The target is the HicB-like antitoxin of toxin-antitoxin system domain-containing protein.

Target sequence: MFIPAALHKDEHSAYGVTIPDLPGCFSCGDTVEEAVANARSAAYMHIDGMIEDGGFKNLAVSSIADLSQEPDYHGATWVMIEIDPAKISRQQIRFNVSWPQYLLDRVDEYTSANHETRSGFLAKAALLTMNQA

Starting nanobody, numbered sequentially along the chain: QVQLVESGGGLVQAGGSLRLSCAASGITDEIMRAGWYRQAPGKERELVAGINVNRGSTYYADSVKGRFTISRDNAKNTVYLQMNSLKPEDTAVYYCAAYIMGGGNQFYWGQGTQVTVSS

Computed backbone of the complex, before any changes:
């Protein structure tokens, strides 16, 4: 997924990046490339911290058109930063499912043959299904 | 004119502790965010810890979680990094960074302080 990031540079400052959808997330760099790379790392660290604190629900994606009208972003250059949802959470959540036995048997045959777990299979299948347009 | 000055670096044995300080001068506005970066020899600079000063939230790279603590002194616009259980791979130049919001977005970092962890 891609989220908007505001790049700033003032006469007396480093390059800076803020991420409006992650309040408090920022990065610095001596170059644009460094600041943007640092912003991606900061985004993952910030999301992990919010998850650990129990305050993270979903990553919203705001419109650049709306954000650019805000005074706080005057003079900003906008870039899109790719965030891999699979890298966001390390917390394991347990839940129960109820399937027909024949389906579970087929999944077990597949996962055994491919050296996967039921949980790994389900996560992969969910991501594939959600990424279909 | 905003300046960030890091101090507290030095040579320490593995398993030891150091406390880094970052003093901000020339500011008339609030520090909104602060962070610590490090650059090991031959590597790119990486973010290791950050703090949202107004909300008190902190976040850490996996490589330092449980060993490093970022904090702030409300009275002096000073940000700290307490580094415990130091390892040779923590050897790097450590840079303080700050985001100061006033009449525009302002981002600064300092010149760095060397931390060397010997085995």
């Amino acid at each position: 997924m891609f989220i908007p990031a505001a790049l700033h540079k003032d006469e007396h400052s480093a390059y800076g990046v803020t991420i409006p959808d992650l309040p408090g997330c920022f990065s610095c760099g001596d170059t644009v490339e460094e600041a943007v790379a640092n912003a991606r790392s900061a985004a993952y660290m910030h999301i992990d911290g919010m998850i650990e604190d129990g305050g993270f629900k979903n990553l919203a994606v705001s419109s650049i058109a709306d954000l650019s009208q805000e005074p706080d972003y005057h003079g900003a250059t906008w870039v899109m930063i790719e965030i891999d949802p699979a890298k966001i959470s390390r917390q394991q959540i347990r839940f129960n499912v109820s399937w027909p036995q024949y389906l579970l048997d087929r999944v077990d045959e597949y996962t055994s043959a491919n050296h996967e777990t039921r949980s790994g299979f389900l996560a992969k299948a969910a991501l594939l299904t959600m990424n279909q347009a | 004119q905003v300046q960030l000055v890091e101090s507290g670096g030095g040579l320490v044995q593995a398993g030891g502790s150091l406390r880094l300080s970052c003093a901000a001068s020339g500011i008339t506005d609030e520090i909104m965010r602060a962070g610590w970066y490090r650059q090991a020899p031959g590597k790119e600079r990486e973010l290791v810890a950050g703090i949202n000063v107004n909300r008190g939230s902190t976040y850490y790279a996996d490589s330092v979680k449980g060993r490093f603590t970022i904090s702030r002194d409300n009275a002096k616009n000073t940000v700290y990094l307490q580094m415990n259980s130091l390892k040779p791979e923590d050897t790097a130049v450590y840079y303080c960074a700050a985001y100061i919001m006033g009449g525009g977005n302002q981002f600064y970092w300092g010149q760095g302080t060397q931390v060397t962890v010997s085995s």

All structures and outcomes here were computed rather than measured, and real binding may differ.

## Variant 1: A97V, Y99W, F107Y

The A97V, Y99W, F107Y variant was predicted to reduce affinity sharply. In the starting nanobody's CDR3, A97 lay against target C28 and Y99 against F26, while F107 covered target H8, G16, T18, F26 and C28. The variant could not be placed reliably, perhaps because all three edits added bulk over the same strands.

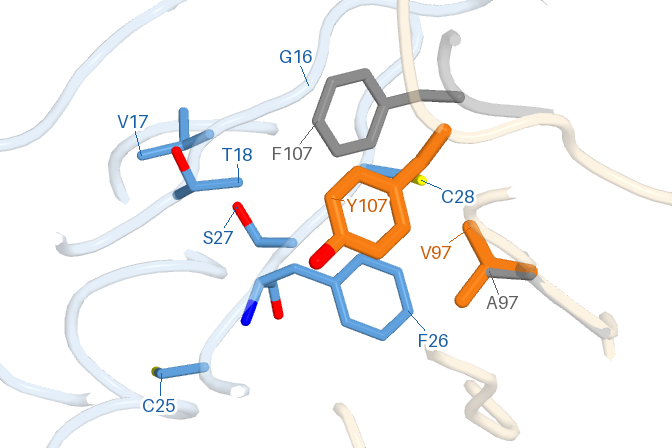
F107Y and A97V overlaid on the earlier pose near target G16, T18, F26 and C28, with old side chains gray, new ones orange and target residues blue. These views use one predicted model apiece and draw its polar contacts as dashes; only those that persist from model to model count as bonds in the text.

## Variant 2: N52D, A97Q

With N52D and A97Q, predicted affinity was far lower than for the current lead, still the starting design. N52, in CDR2, had only grazed target P23 and G24. The edits put a charge there and a longer, polar side chain over target C28. No dependable complex emerged, and either could have been responsible.

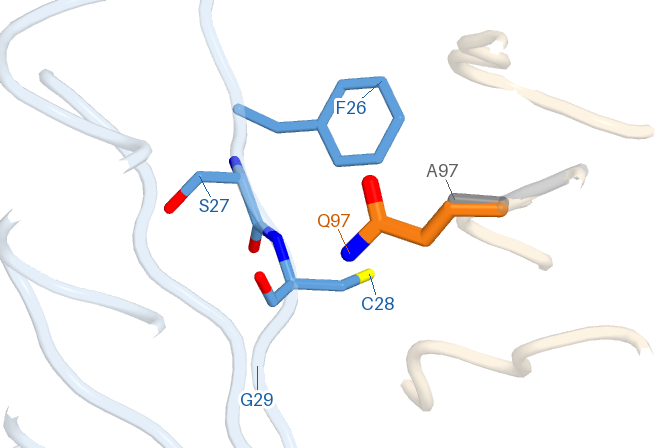
A97Q overlaid on the earlier pose, with target F26, S27, C28 and G29.

## Variant 3: Y59W, A97L

In terms of predicted binding, Y59W with A97L was a large step backward. Y59, in CDR2, had rested on M45 and H46 of a target helix. Both replacements were hydrophobic but bigger, so crowding could explain why the binding mode became uncertain.

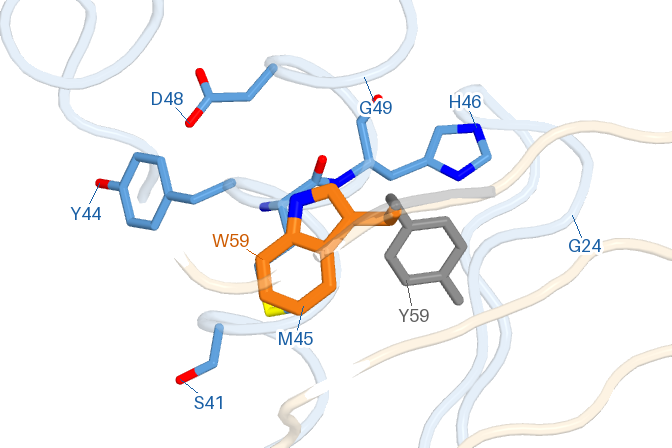
Y59W overlaid on the earlier pose, near target M45, H46 and G49.

## Variant 4: A97I, N105V

One would expect the A97I, N105V variant to bind much more weakly than the current lead. N105, in CDR3, had hydrogen-bonded to target H8 and the backbone of D72, which a valine side chain cannot do. Again there was no reliable pose. Every larger residue at binder position 97 had fared badly, suggesting little room over target C28, though none was tried alone.

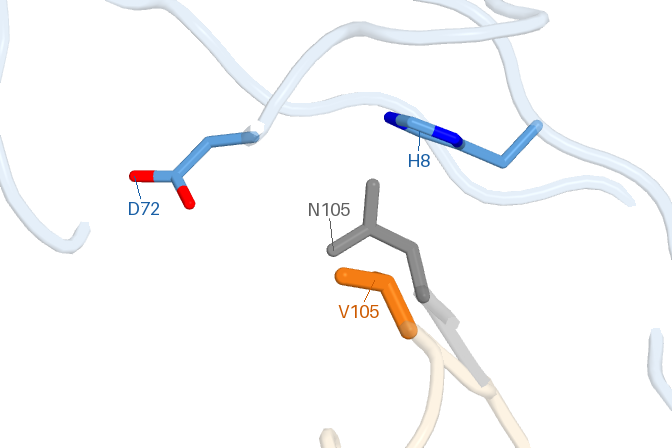
N105V with target H8 and D72.

## Variant 5: G35F, Y59F, A98V

Together, G35F, Y59F and A98V greatly reduced predicted affinity. Binder G35 (CDR1) and A98 (CDR3) had just brushed target F26, and Y59F removed only a hydroxyl from the ring against target M45 and H46. The complex was no longer well defined. A phenyl ring in place of glycine was the most drastic change and may have disturbed the nanobody itself.

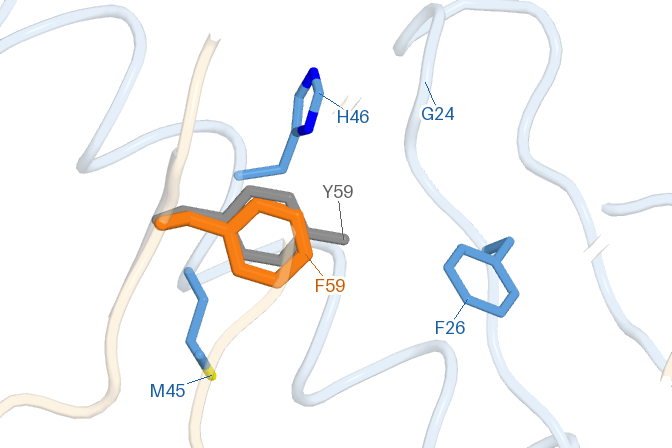
Y59F overlaid on the earlier pose, with target G24, F26, M45 and H46.

## Variant 6: R33M, R55A, F107V

For R33M, R55A and F107V, modelled affinity was far below the current lead's. R33, in CDR1, had hydrogen-bonded to the target's G24 backbone and leaned on F26, whereas R55, in CDR2, scarcely reached target P23. No trustworthy pose remained. Valine was probably too small to cover the surface that F107 had spanned.

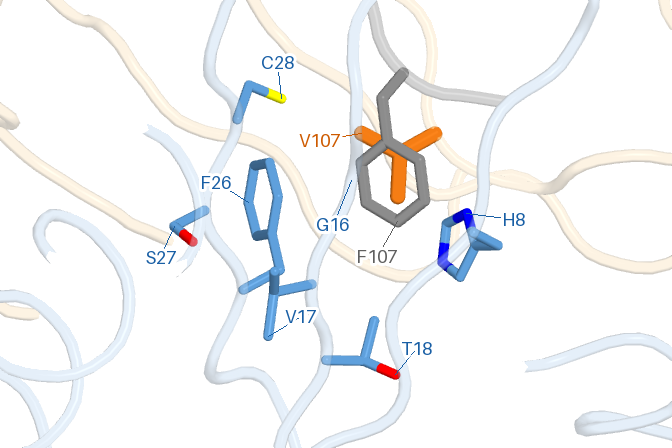
F107V with target H8, G16, T18, F26 and C28.

## Variant 7: F107M, Y108H

F107M with Y108H was a major setback for predicted binding. Y108, in CDR3, had lain against target S13, and histidine offered a smaller ring there. Methionine kept position 107 hydrophobic but lacked a flat face to lay on the target's strands, one possible reason the placement became uncertain.

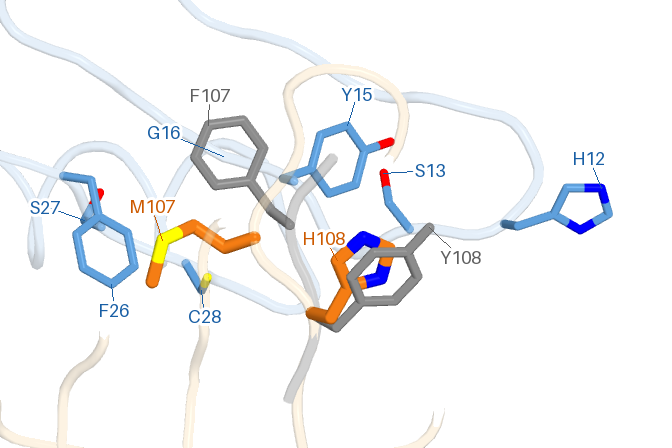
F107M and Y108H overlaid on the earlier pose, near target S13, G16, F26 and C28.

## Variant 8: R55I, Y99F, G104N

The R55I, Y99F, G104N variant would be expected to bind more weakly than the current lead. F99 still met target F26, while I55 and N104 (CDR3) stayed marginal to target P23 and D10, respectively. Framework W109, however, lost its packing against target D30 and E34. The contacts did not reveal which edit caused this.

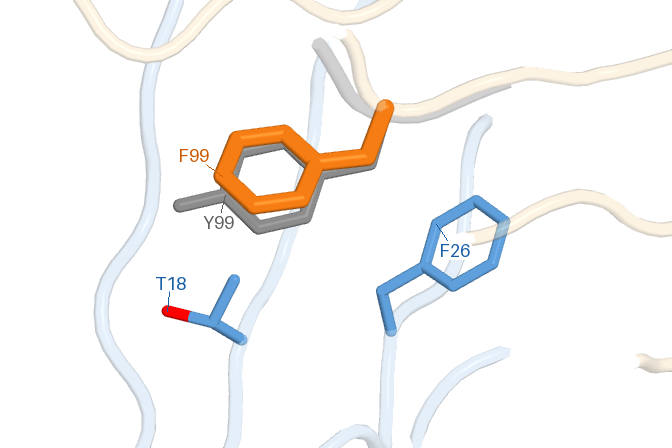
Y99F with target T18 and F26.

## Variant 9: Y99W, N105S, F107L

Combining Y99W, N105S and F107L was strongly affinity-reducing in the prediction. The edits enlarged the ring against target F26, shortened the side chain bonded to target H8 and D72, and made position 107 aliphatic. With no credible complex to inspect, their effects could not be separated.

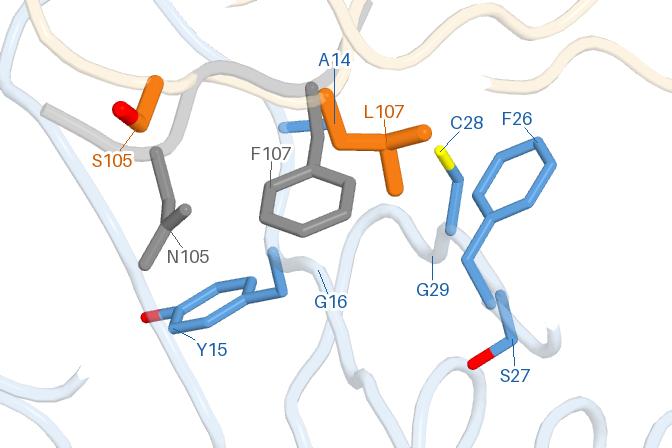
F107L and N105S overlaid on the earlier pose, with target A14, G16, F26 and C28.

## Variant 10: R33I, R55L, Y99F

With R33I, R55L and Y99F, computed affinity fell far below the current lead's. All three edits removed polar groups facing the target's P23 to F26 stretch, including the one bonded to the G24 backbone. The pose became unreliable. Y99F had retained a pose in variant 8, which pointed to the other edits or the combination.

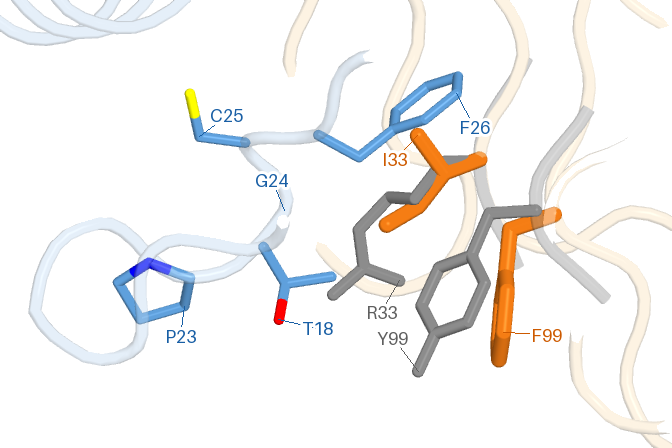
R33I and Y99F overlaid on the earlier pose, near target T18, P23, G24 and F26.

## Variant 11: A34Y, Y59W, F107Q

As modelled, A34Y, Y59W and F107Q took binding a long way backward. A34, in CDR1, had hardly met target F26. Large rings went in there and beside target M45 and H46, while a polar amide replaced the phenyl ring over the target's strands. Any of these might explain the lack of a settled pose.

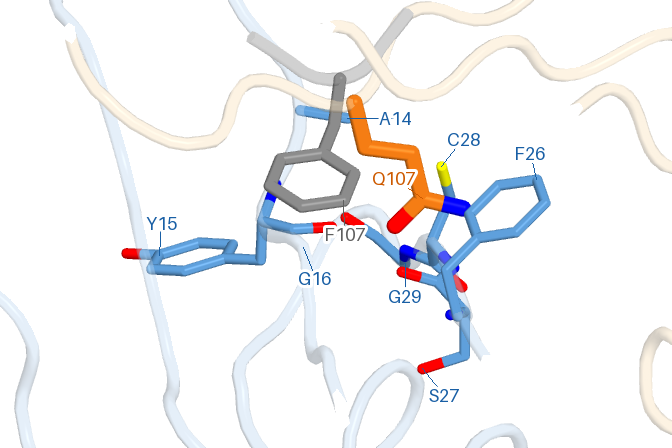
F107Q overlaid on the earlier pose, with target A14, G16, F26 and C28.

## Variant 12: M101H, F107W

One would expect far weaker binding from the M101H, F107W variant. M101, in CDR3, had made no consistent target contact, so suspicion fell on the tryptophan when no reliable complex formed. Smaller, larger and more polar replacements for F107 had all fared badly, suggesting a close fit for phenylalanine, although each came with other edits.

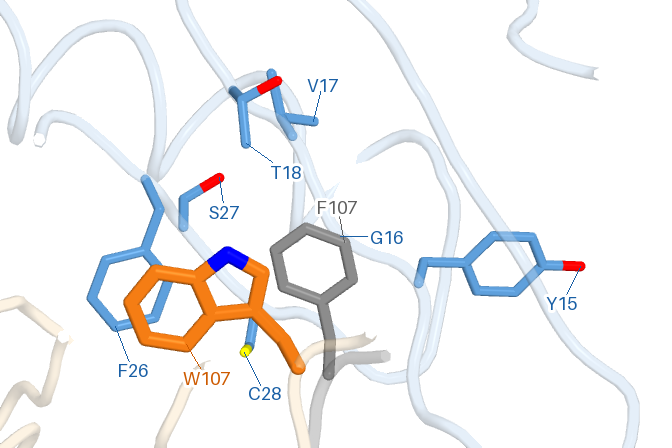
F107W overlaid on the earlier pose, near target G16, T18, F26 and C28.

## Variant 13: M32R, R33A, Y59M

The M32R, R33A, Y59M variant was predicted to enhance affinity greatly, and it became the current lead. Position 32, in CDR1, stayed clear of the target. A33 gave up arginine's hydrogen bond to target G24 but still touched F26, and binder N52 gained a bond to the target's P23 backbone. M59 kept the contacts with target M45 and H46. A small residue at 33 and a flexible one at 59 may have let the nanobody seat better, though neither was isolated.

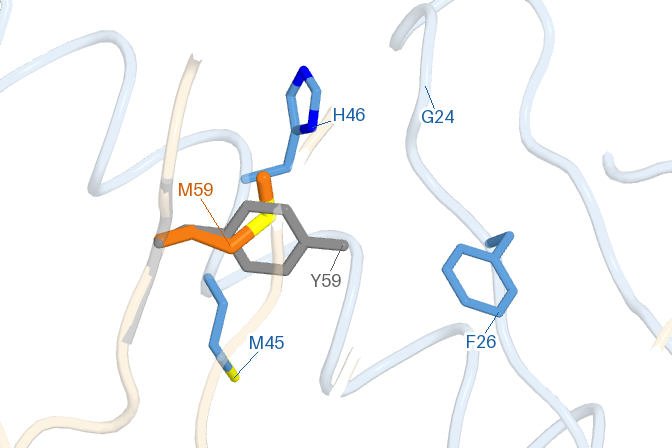
Y59M with target G24, F26, M45 and H46.

## Variant 14: Y99E, Q106S

With Y99E and Q106S, predicted affinity was lower than the current lead's. S106, in CDR3, hydrogen-bonded to target D10, which glutamine had only skimmed, and binder D62 gained a salt bridge to target R90. But E99 kept only target F26, losing tyrosine's contact with T18, and binder M101 left target D72, which it touched in the lead. The lost packing apparently outweighed the polar gains.

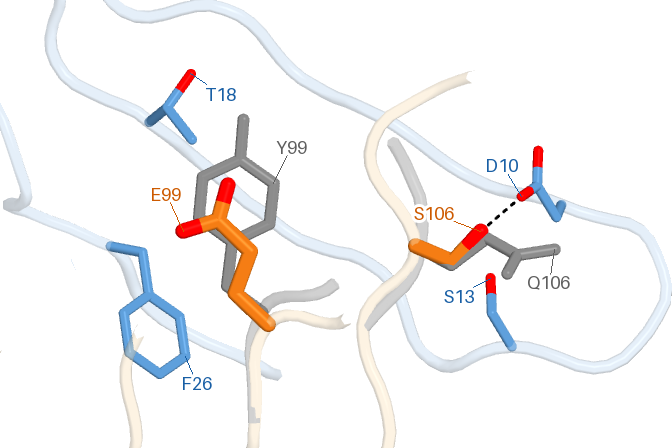
Y99E and Q106S with target D10, S13, T18 and F26.

## Variant 15: N52T, N105L, Q106S

In terms of predicted binding, N52T, N105L and Q106S improved on the current lead and were carried forward. T52 traded the bond to target P23 for contact with G24. L105 gave up asparagine's hydrogen bonds and nestled against target H8, T18 and Y73, while S106 only grazed D10. Binder Y99 gained a hydrogen bond to T18, and F107 shifted from target H8 and C28 toward V17. Leucine may fill a hydrophobic patch that valine and serine were too short to reach, but the credit was shared.

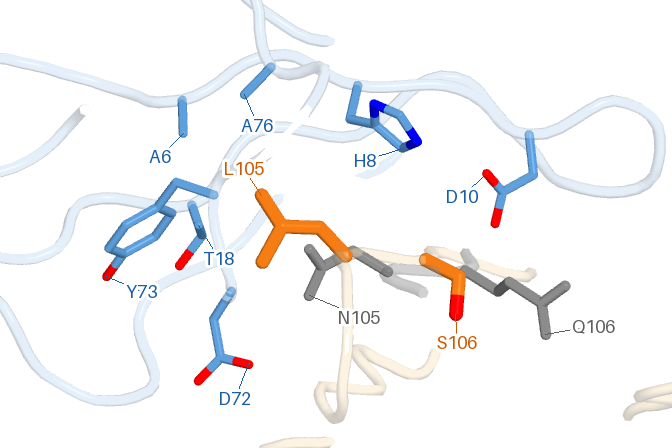
N105L and Q106S with target H8, D10, T18, D72 and Y73.

## Variant 16: Y99E, I100V, M101I

The Y99E, I100V, M101I variant would be expected to bind about as tightly as the current lead, and it was not kept. E99 retained the hydrogen bond to target T18 and the contact with F26, but packed less against T18. Position 100 stayed off the target, and I101 held target D72 while losing Y73. A new backbone bond from L105 to D72, and contact between F107 and target Y15, may have compensated.

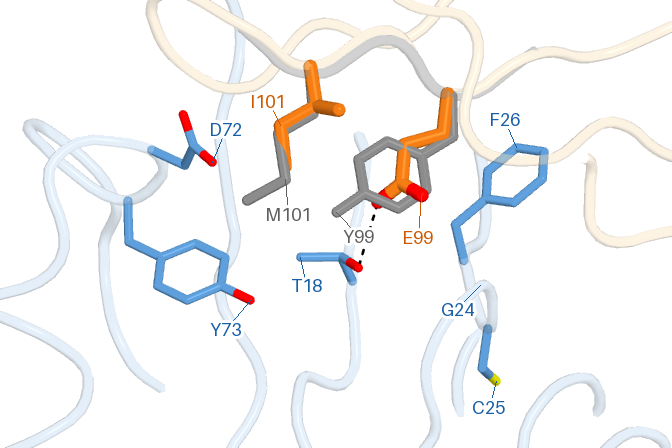
Y99E and M101I with target T18, F26, D72 and Y73.

## Variant 17: E30D, S57T

E30D with S57T enhanced predicted affinity and gave a new lead. Binder position 30, in CDR1, made no steady contact before or after. In CDR2, S57 had only brushed target D53, whereas T57 hydrogen-bonded to it and sat against G49 and M50. Threonine's added methyl suited this helical surface, making it the likelier contributor. Elsewhere, binder Y99 gained target G24 and F107 gained Y15, while Q1 left target H12.

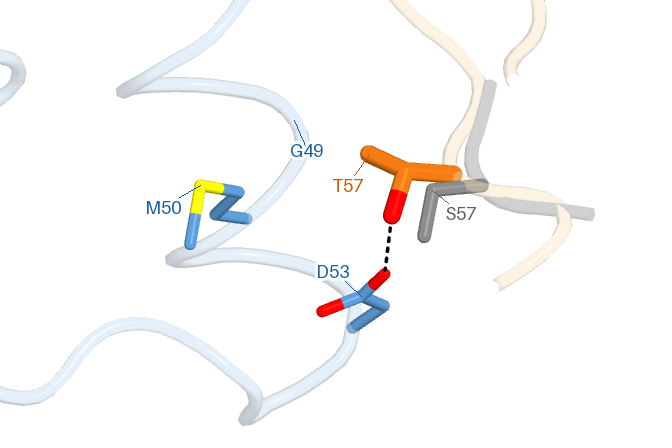
S57T with target G49, M50 and D53.

## What the predictions favor

Variant 17 was the best overall, with far stronger predicted binding than the start. It carried E30D, M32R, R33A, N52T, S57T, Y59M, N105L and Q106S.

Final sequence: QVQLVESGGGLVQAGGSLRLSCAASGITDDIRAAGWYRQAPGKERELVAGITVNRGTTMYADSVKGRFTISRDNAKNTVYLQMNSLKPEDTAVYYCAAYIMGGGLSFYWGQGTQVTVSS

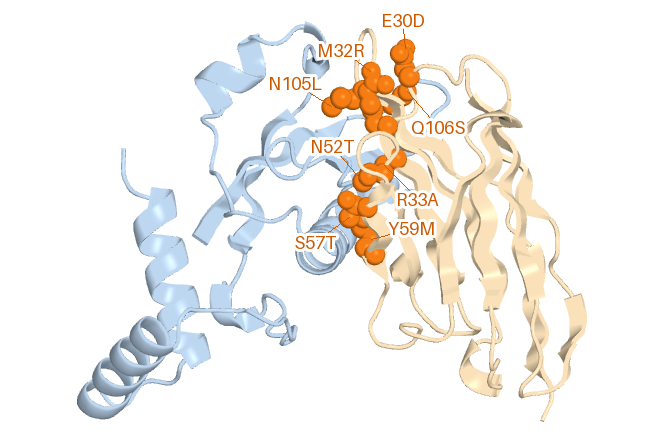
The final complex, with the target pale blue, the binder pale orange and the side chains that differ from the start as orange spheres.

Over the target's strands, the predictions favored phenylalanine at binder position 107, alanine at 33 and 97 beside target F26, and leucine at 105 against H8, T18 and Y73. Tyrosine at 99 both packed and hydrogen-bonded, though glutamate was tolerated in one background. Along the target's M45 to D53 helical stretch, they favored flexible methionine at 59 and threonine at 57.

The unedited framework also carried the modelled interface. Binder R45 formed salt bridges with target D30 and E34, and K65 with E52. Y37 bonded to the target's C28 backbone, L47 covered A42 and M45, and W109 lay across C28, G29, D30 and E34.

The predictions argued against replacing F107, enlarging A97, or putting bulky rings at binder positions 34 and 35 or tryptophan at 59 and 99. Since edits always came in groups, these preferences remain inferences.